The target is a DUF937 domain-containing protein from Alcaligenaceae.

Target sequence: MSFLNSLMSVASAALNPAQQERASLIPALVSLVNKFPGGLNGLIQTFKQGGLAKVVTSWMSSGEKLPVSMGQLEQVLGNKAVATMANDSGLSESKVLSHLTELLPALIGAFSSSDNASEPSGALDVQSVIAMLMKDR

Starting minibinder sequence: NKEEKEEKKEKKFMDKSFKRVKKFIKKAIKNPKSLKKGKYPFYIFYIDVKIIQIYYHKFKDYFKKKMEELRKLFLKLRKKLKNN

A model of the two together, with the target as the first chain:
Amino acid sequence: MSFLNSLMSVASAALNPAQQERASLIPALVSLVNKFPGGLNGLIQTFKQGGLAKVVTSWMSSGEKLPVSMGQLEQVLGNKAVATMANDSGLSESKVLSHLTELLPALIGAFSSSDNASEPSGALDVQSVIAMLMKDR
Amino acid sequence: NKEEKEEKKEKKFMDKSFKRVKKFIKKAIKNPKSLKKGKYPFYIFYIDVKIIQIYYHKFKDYFKKKMEELRKLFLKLRKKLKNN
């Protein structure tokens, strides 16, 4: 296990703290989506049923993307999901939610415009996710 | 069953991360200067190492040989950087 810490140290040297925080959340986000009932589509339905249908639909369209707040995310995702992502990423729950206000709209938008029906099992490719999320900011 | 299906996806996800980390280290051994073309390769590397950290304990026996292979490659990289 100390070898992995040495390897992470090398990886961290090229990234500033904010970049490390965003990058640490990607595996946690992918894990959440893959374990969520119905995958990414199930997560989208949860947003719609939670009163954010207009917001999530805007992320899936070519028009203006409506913002989401940290509080709205916490309400939709639930405390358990947020705590799990905080544990997996090593970030506080507040920082998890803050980063997700940007990452989740970008992920949902990118997936809805691409092949969102081809992998219903939720087997997300990390390189594709990184390209989607780091490109969009 | 559902649990078995999830574990298969996690193993496949982790297999891809091992392949990318291995490829990254091998590239650095051959040409260390190639790693300074931007931060994007380091984002991928960081994320893949994090994935390995999260899941290794769950699938330790399955990935034991791949982990040892990475360790040997990393040692070779460190020796090469010291000599240069």
């Amino acid at each position: 296990m100390s070898f992995l810490n040495s390897l992470m140290s090398v990886a961290s040297a090229a990234l500033n703290p904010a970049q490390q925080e965003r990058a640490s959340l990607i595996p946690a986000l992918v894990s959440l989506v893959n374990k969520f009932p119905g995958g990414l589509n199930g997560l989208i339905q949860t947003f719609k049923q939670g009163g954010l249908a207009k917001v999530v639909t805007s992320w899936m369209s070519s028009g203006e993307k409506l913002p989401v707040s940290m509080g709205q995310l916490e309400q939709v995702l639930g405390n358990k999901a947020v705590a799990t992502m905080a544990n997996d990423s090593g970030l506080s729950e507040s920082k998890v939610l803050s980063h997700l206000t940007e990452l989740l709209p970008a992920l949902i938008g990118a997936f809805s415009s691409s092949d969102n029906a081809s992998e219903p099992s939720g087997a997300l490719d990390v390189q594709s996710v990184i390209a989607m999320l780091m490109k969009d900011r | 069953n559902k649990e078995e299906k999830e574990e298969k996806k996690e193993k496949k996800f982790m297999d891809k991360s091992f392949k990318r980390v291995k490829k990254f280290i091998k590239k650095a051994i051959k040409n260390p200067k190639s790693l300074k073309k931007g931060k994007y390769p380091f984002y991928i590397f960081y994320i893949d190492v994090k994935i390995i950290q999260i899941y290794y304990h769950k699938f330790k026996d399955y990935f034991k040989k791949k982990m040892e292979e990475l360790r040997k490659l990393f040692l070779k990289l460190r020796k090469k950087l010291k000599n240069n």

All structures and binding effects here are computed estimates that experiments would have to confirm.

Predicted binding to the target, given the binder replacement tyrosine 46 to phenylalanine, stays about level. On the binder's second helix, either ring lies against target Met8, Ala11, Ser12, Leu15, Gln20 and Ala23. Removing the hydroxyl costs a hydrogen bond to target Ser24, which therefore seems dispensable. The starting design remains the template, the best design so far.

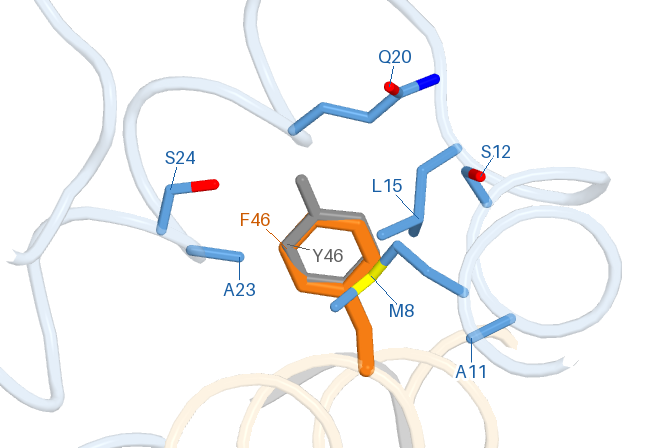
Tyrosine 46 to phenylalanine, with the old side chain gray, the new one orange and target residues, including Met8, Leu15 and Ser24, blue. In every panel, a dashed line is a polar contact in that particular model; the text counts only contacts that most of the models share.

A variant spanning both helices, with lysine 9 to isoleucine, isoleucine 44 to asparagine and tyrosine 46 to phenylalanine, is predicted to strengthen binding. Position 9 only grazes target Asn34 before and after. Asn44 trades nonpolar contact with target Ile130 for a hydrogen bond to Gln127, while binder Lys50 gains hydrogen bonds to the target backbone at Asp88 and Ser89. Phe46 is neutral alone, but the credit cannot be divided further. All three replacements enter the template.

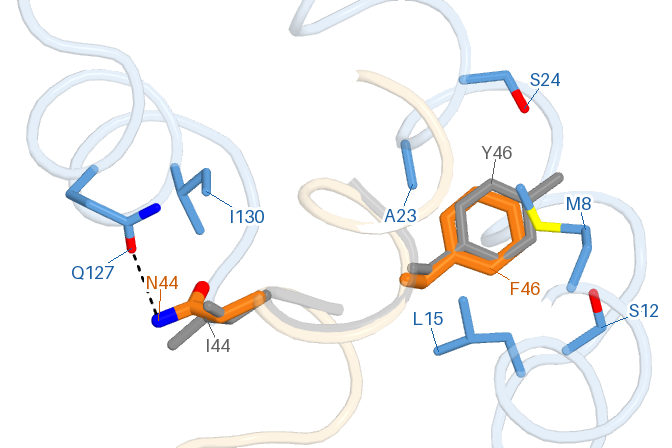
Tyrosine 46 to phenylalanine and isoleucine 44 to asparagine, with target Met8, Ser24, Gln127 and Ile130.

Asparagine 44 to threonine is roughly neutral for modelled binding. The shorter side chain loses the hydrogen bond and only brushes target Gln127 and Ile130, while binder Tyr40 regains contact with Ile130. These small changes may offset each other. The template keeps Asn44.

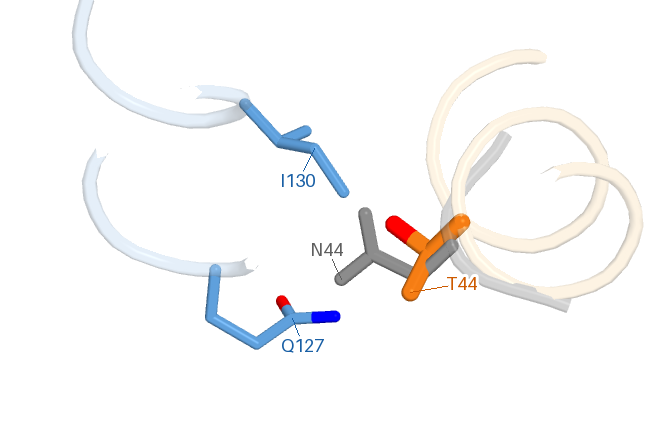
Asparagine 44 to threonine, beside target Gln127 and Ile130.

With methionine 67 to leucine, computed binding rises. Met67, on the second helix, rests against target Phe3 and Leu4, whereas the shorter, branched leucine scarcely reaches Phe3. That local loss does not explain the gain. The benefit may be indirect, since binder Gln53 now hydrogen-bonds to target Asn5 and meets Met8. Leu67 is carried forward.

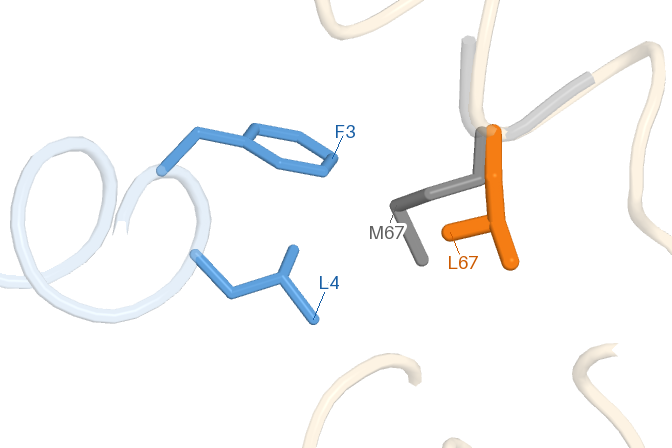
Methionine 67 to leucine, beside target Phe3 and Leu4.

Changing glutamate 10 to arginine, phenylalanine 13 to leucine and isoleucine 54 to valine in the binder greatly weakens predicted binding. The charge reversal at position 10 moves its salt bridge from target Lys35 to Asp88. Leu13 only skims target Val30 and Val126, which the aromatic ring covers, and Val54 no longer reaches target Pro27. Thinner nonpolar packing is a plausible cause, though no single replacement is isolated. The template stands.

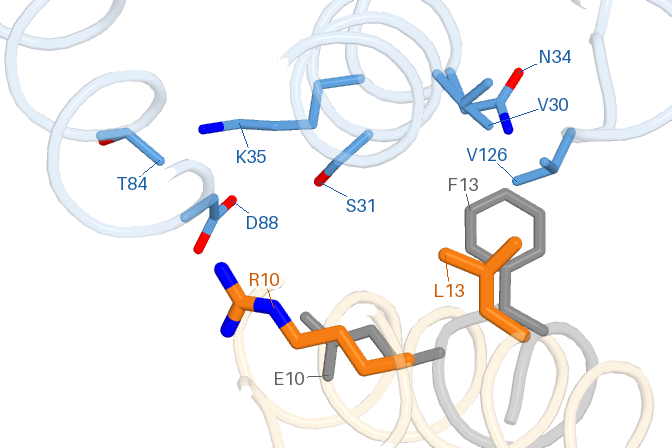
Phenylalanine 13 to leucine and glutamate 10 to arginine, with target Val30, Lys35, Asp88 and Val126.

The combination of phenylalanine 13 to histidine, phenylalanine 46 to isoleucine and valine 49 to tryptophan is strongly unfavorable for predicted binding. The binder cannot be placed reliably on the target, so its new contacts are unknown. In the template, both phenylalanines cover broad patches and Val49 sits against target Leu7 and Met8. Added polarity at 13, a lost ring at 46 or crowding at 49 could each contribute. None is kept.

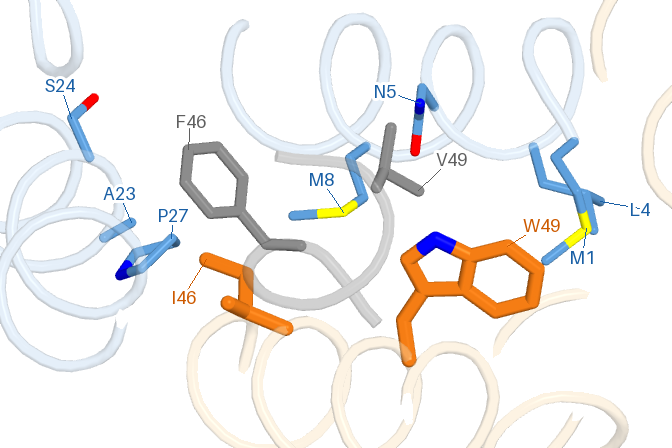
Phenylalanine 46 to isoleucine and valine 49 to tryptophan, with target Leu4, Met8, Ala23 and Pro27.

Expected binding, given isoleucine 25 to leucine, stays about the same. Both isomers make only glancing contact from the first helix to target Leu7, so moving the branch point probably matters little. Ile25 stays.

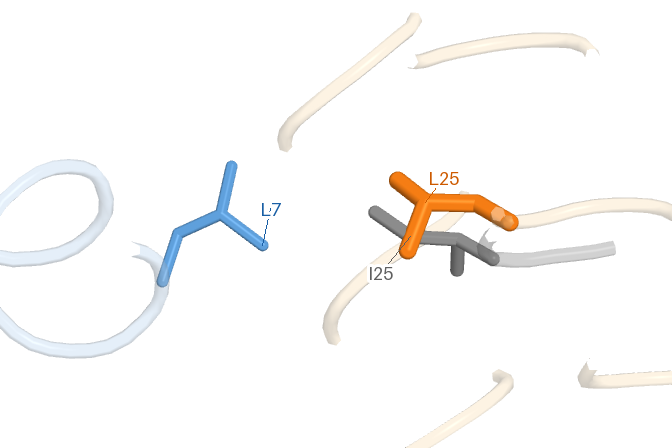
Isoleucine 25 to leucine, near target Leu7.

Along the second helix, tyrosine 40 to phenylalanine, valine 49 to phenylalanine and leucine 70 to asparagine together weaken computed binding sharply. Position 40 leaves target Met134 and finds no lasting partner. Phe49 keeps target Met8 but meets Leu4 instead of Leu7, and Asn70 sets a polar amide against target Phe3. Binder Lys50 and Gln53 also lose hydrogen bonds. Excess bulk and mismatched polarity are both possible causes, and the variant is set aside.

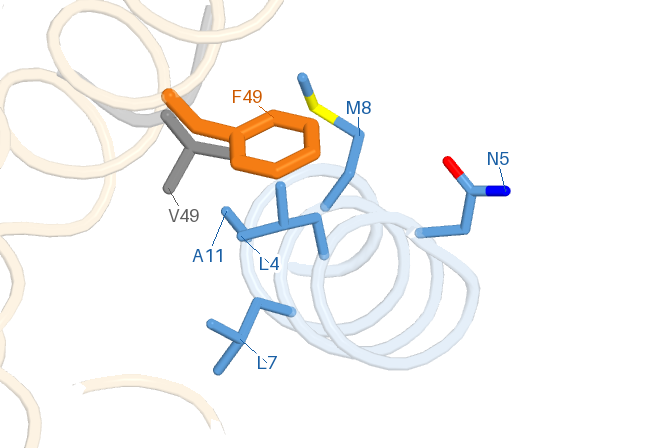
Valine 49 to phenylalanine, among target Leu4, Leu7, Met8 and Ala11.

Arginine 20 to leucine is about neutral for predicted binding. Either side chain leans from the first helix onto target Gln127, suggesting that this contact needs no positive charge. The template retains Arg20.

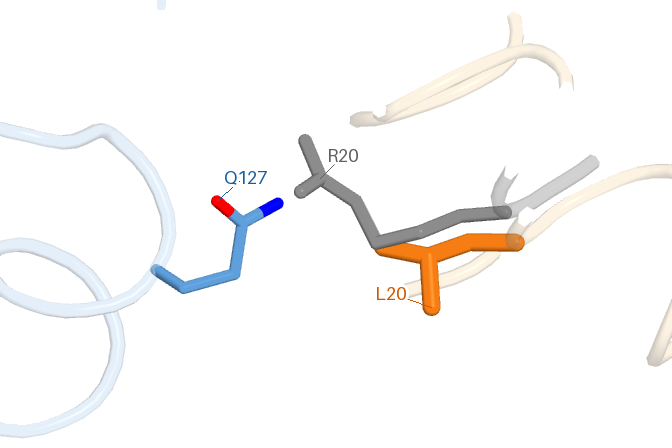
Arginine 20 to leucine, beside target Gln127.

Modelled binding, given phenylalanine 46 to asparagine, drops steeply, and no dependable bound arrangement emerges. The template's ring bridges two stretches of the target, Met8 to Leu15 and Gln20 to Ser24. A small polar amide presumably cannot fill that largely nonpolar space. Because this replacement comes alone, the loss can be assigned to position 46. Phe46 stays.

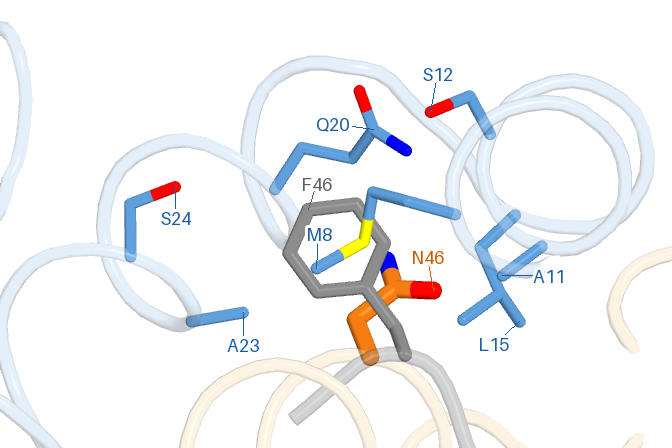
Phenylalanine 46 to asparagine, with target Met8, Ala11, Leu15 and Ala23.

Farther along the second helix, tyrosine 56 to leucine weakens predicted binding. Tyrosine covers target Met1 and Leu4, while leucine keeps only a light touch on Leu4. Binder Gln53 also loses its contacts with target Asn5 and Met8. The ring's reach may help hold the target's amino-terminal end, and Tyr56 is retained.

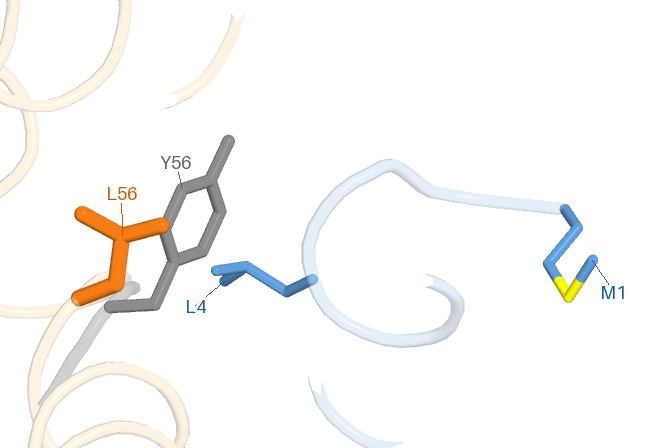
Tyrosine 56 to leucine, beside target Met1 and Leu4.

Together, phenylalanine 42 to valine, asparagine 44 to isoleucine and isoleucine 47 to valine are favorable for computed binding. Val42 touches target Leu15 as well as Ala14. Ile44, the starting residue, gives up the hydrogen bond to target Gln127 and stays against Ile130, while Val47 keeps the same partners as isoleucine. Binder Tyr40 gains a hydrogen bond to the backbone of target Gln127, and binder Leu35 reaches target Val10. Smaller side chains may let this region settle closer, though the effects are not separated. This variant becomes the template.

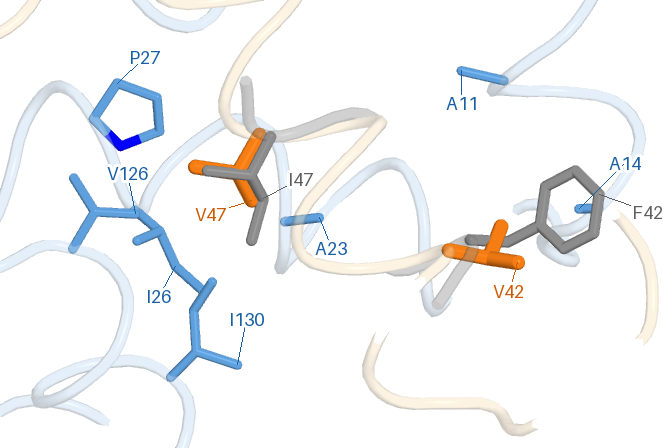
Isoleucine 47 to valine and phenylalanine 42 to valine, with target Ala14, Ala23, Pro27 and Ile130.

With glutamate 6 to threonine, predicted binding holds roughly level. Both residues, early in the first helix, touch target Lys35. The negative charge may be unnecessary because binder Glu10 already pairs with that lysine. Glu6 remains.

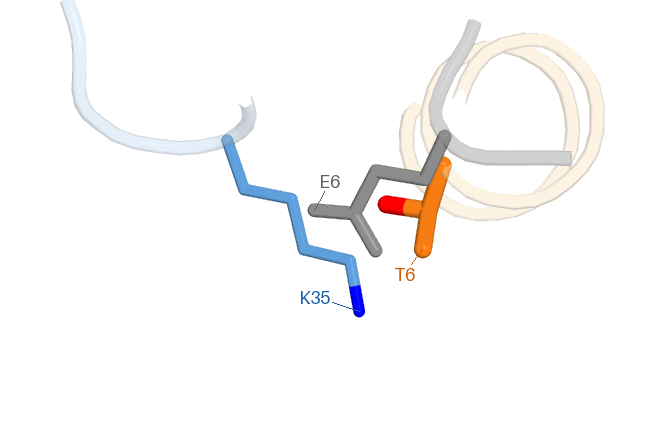
Glutamate 6 to threonine, beside target Lys35.

Near the start of the second helix, tyrosine 43 to isoleucine strengthens modelled binding. Tyrosine contacts target Leu15, Gln19, Ala23 and Met134, and isoleucine keeps only Met134. The contacts do not explain the improvement, although a compact nonpolar side chain may be easier to accommodate here. Ile43 joins the template.

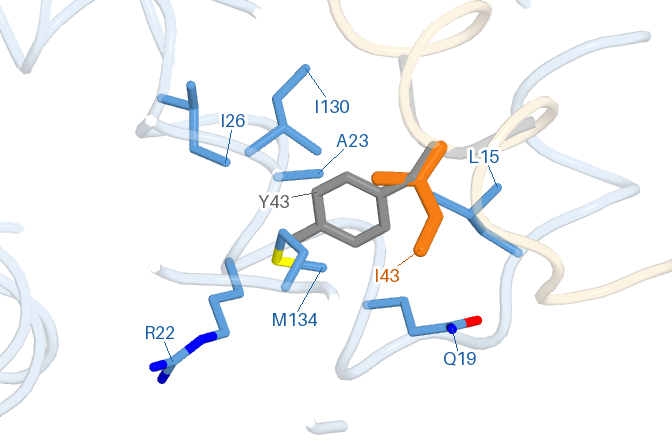
Tyrosine 43 to isoleucine, with target Leu15, Gln19, Ala23 and Met134.

The set of tyrosine 40 to leucine, phenylalanine 46 to leucine and valine 49 to alanine is highly unfavorable for expected binding. Leu40 cannot make tyrosine's hydrogen bond to the backbone of target Gln127. Leu46 holds the target stretch from Met8 to Leu15 but loses Gln20 and Ala23, and Ala49 exchanges target Leu7 for Leu4. Shrinking all three probably leaves the interface underfilled. The template is unchanged.

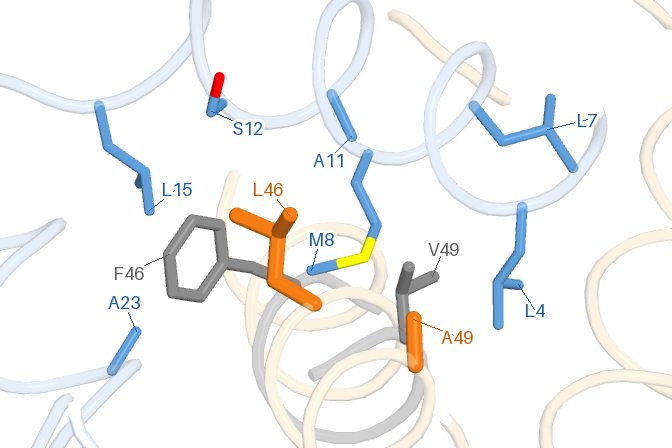
Phenylalanine 46 to leucine and valine 49 to alanine, with target Leu7, Met8, Leu15 and Ala23.

Predicted binding, given glutamine 53 to methionine, isoleucine 54 to lysine and phenylalanine 74 to leucine, drops greatly. Met53 adds contact with target Leu4, Lys54 forms a salt bridge with target Asp88 but leaves Pro27, and Leu74 still meets target Phe3, Ser6 and Leu7. Meanwhile, binder Glu6 and Ile9 lose their contacts around target Asn34 and Lys35. The new charge pair may not repay the lost packing, but the responsible replacement is uncertain. None is adopted.

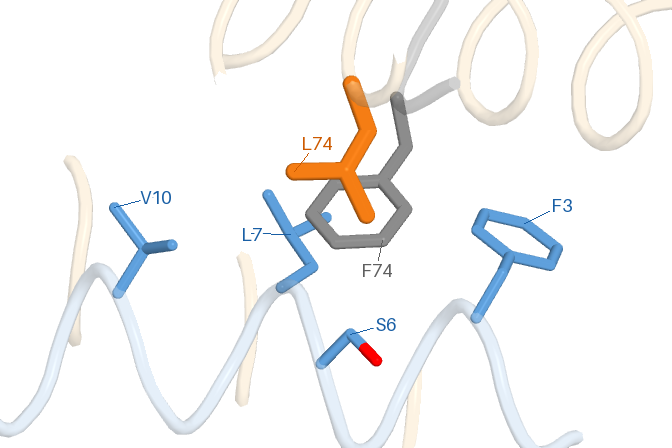
Phenylalanine 74 to leucine, with target Phe3, Ser6, Leu7 and Val10.

The best design overall is the template completed by tyrosine 43 to isoleucine, and it is predicted to bind far better than the start, with a confidently modelled interface. Its new residues are Ile9, Val42, Ile43, Phe46, Val47 and Leu67, with position 44 back at isoleucine.

Final sequence: NKEEKEEKIEKKFMDKSFKRVKKFIKKAIKNPKSLKKGKYPVIIFFVDVKIIQIYYHKFKDYFKKKLEELRKLFLKLRKKLKNN

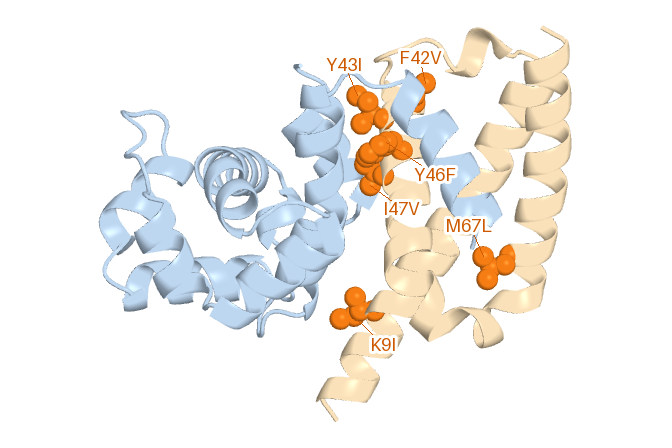
The final complex, with the target pale blue, the binder pale orange and side chains that differ from the start as orange spheres.

The predictions favor a binder whose second helix presents a mostly nonpolar face with well-placed rings. The clearest needs are an aromatic side chain at binder position 46, spanning target Met8, Leu15 and Ala23, and tyrosine rather than leucine at 56, over target Met1 and Leu4. Compact branched residues suit position 43 and, judging from combined replacements, 42, 47 and 49.

Combined variants also support keeping binder Phe13 on target Val30 and Val126, Glu10 paired with target Lys35, Tyr40 bonded to the target backbone, Ile54 on target Pro27, and Leu70 and Phe74 around target Phe3. Binder positions 6, 20, 25 and 44 tolerate the alternatives tried. The predictions argue against a small polar residue at 46 and, less directly, against aliphatic residues there, large size changes at 49 and trading nonpolar packing for a new salt bridge.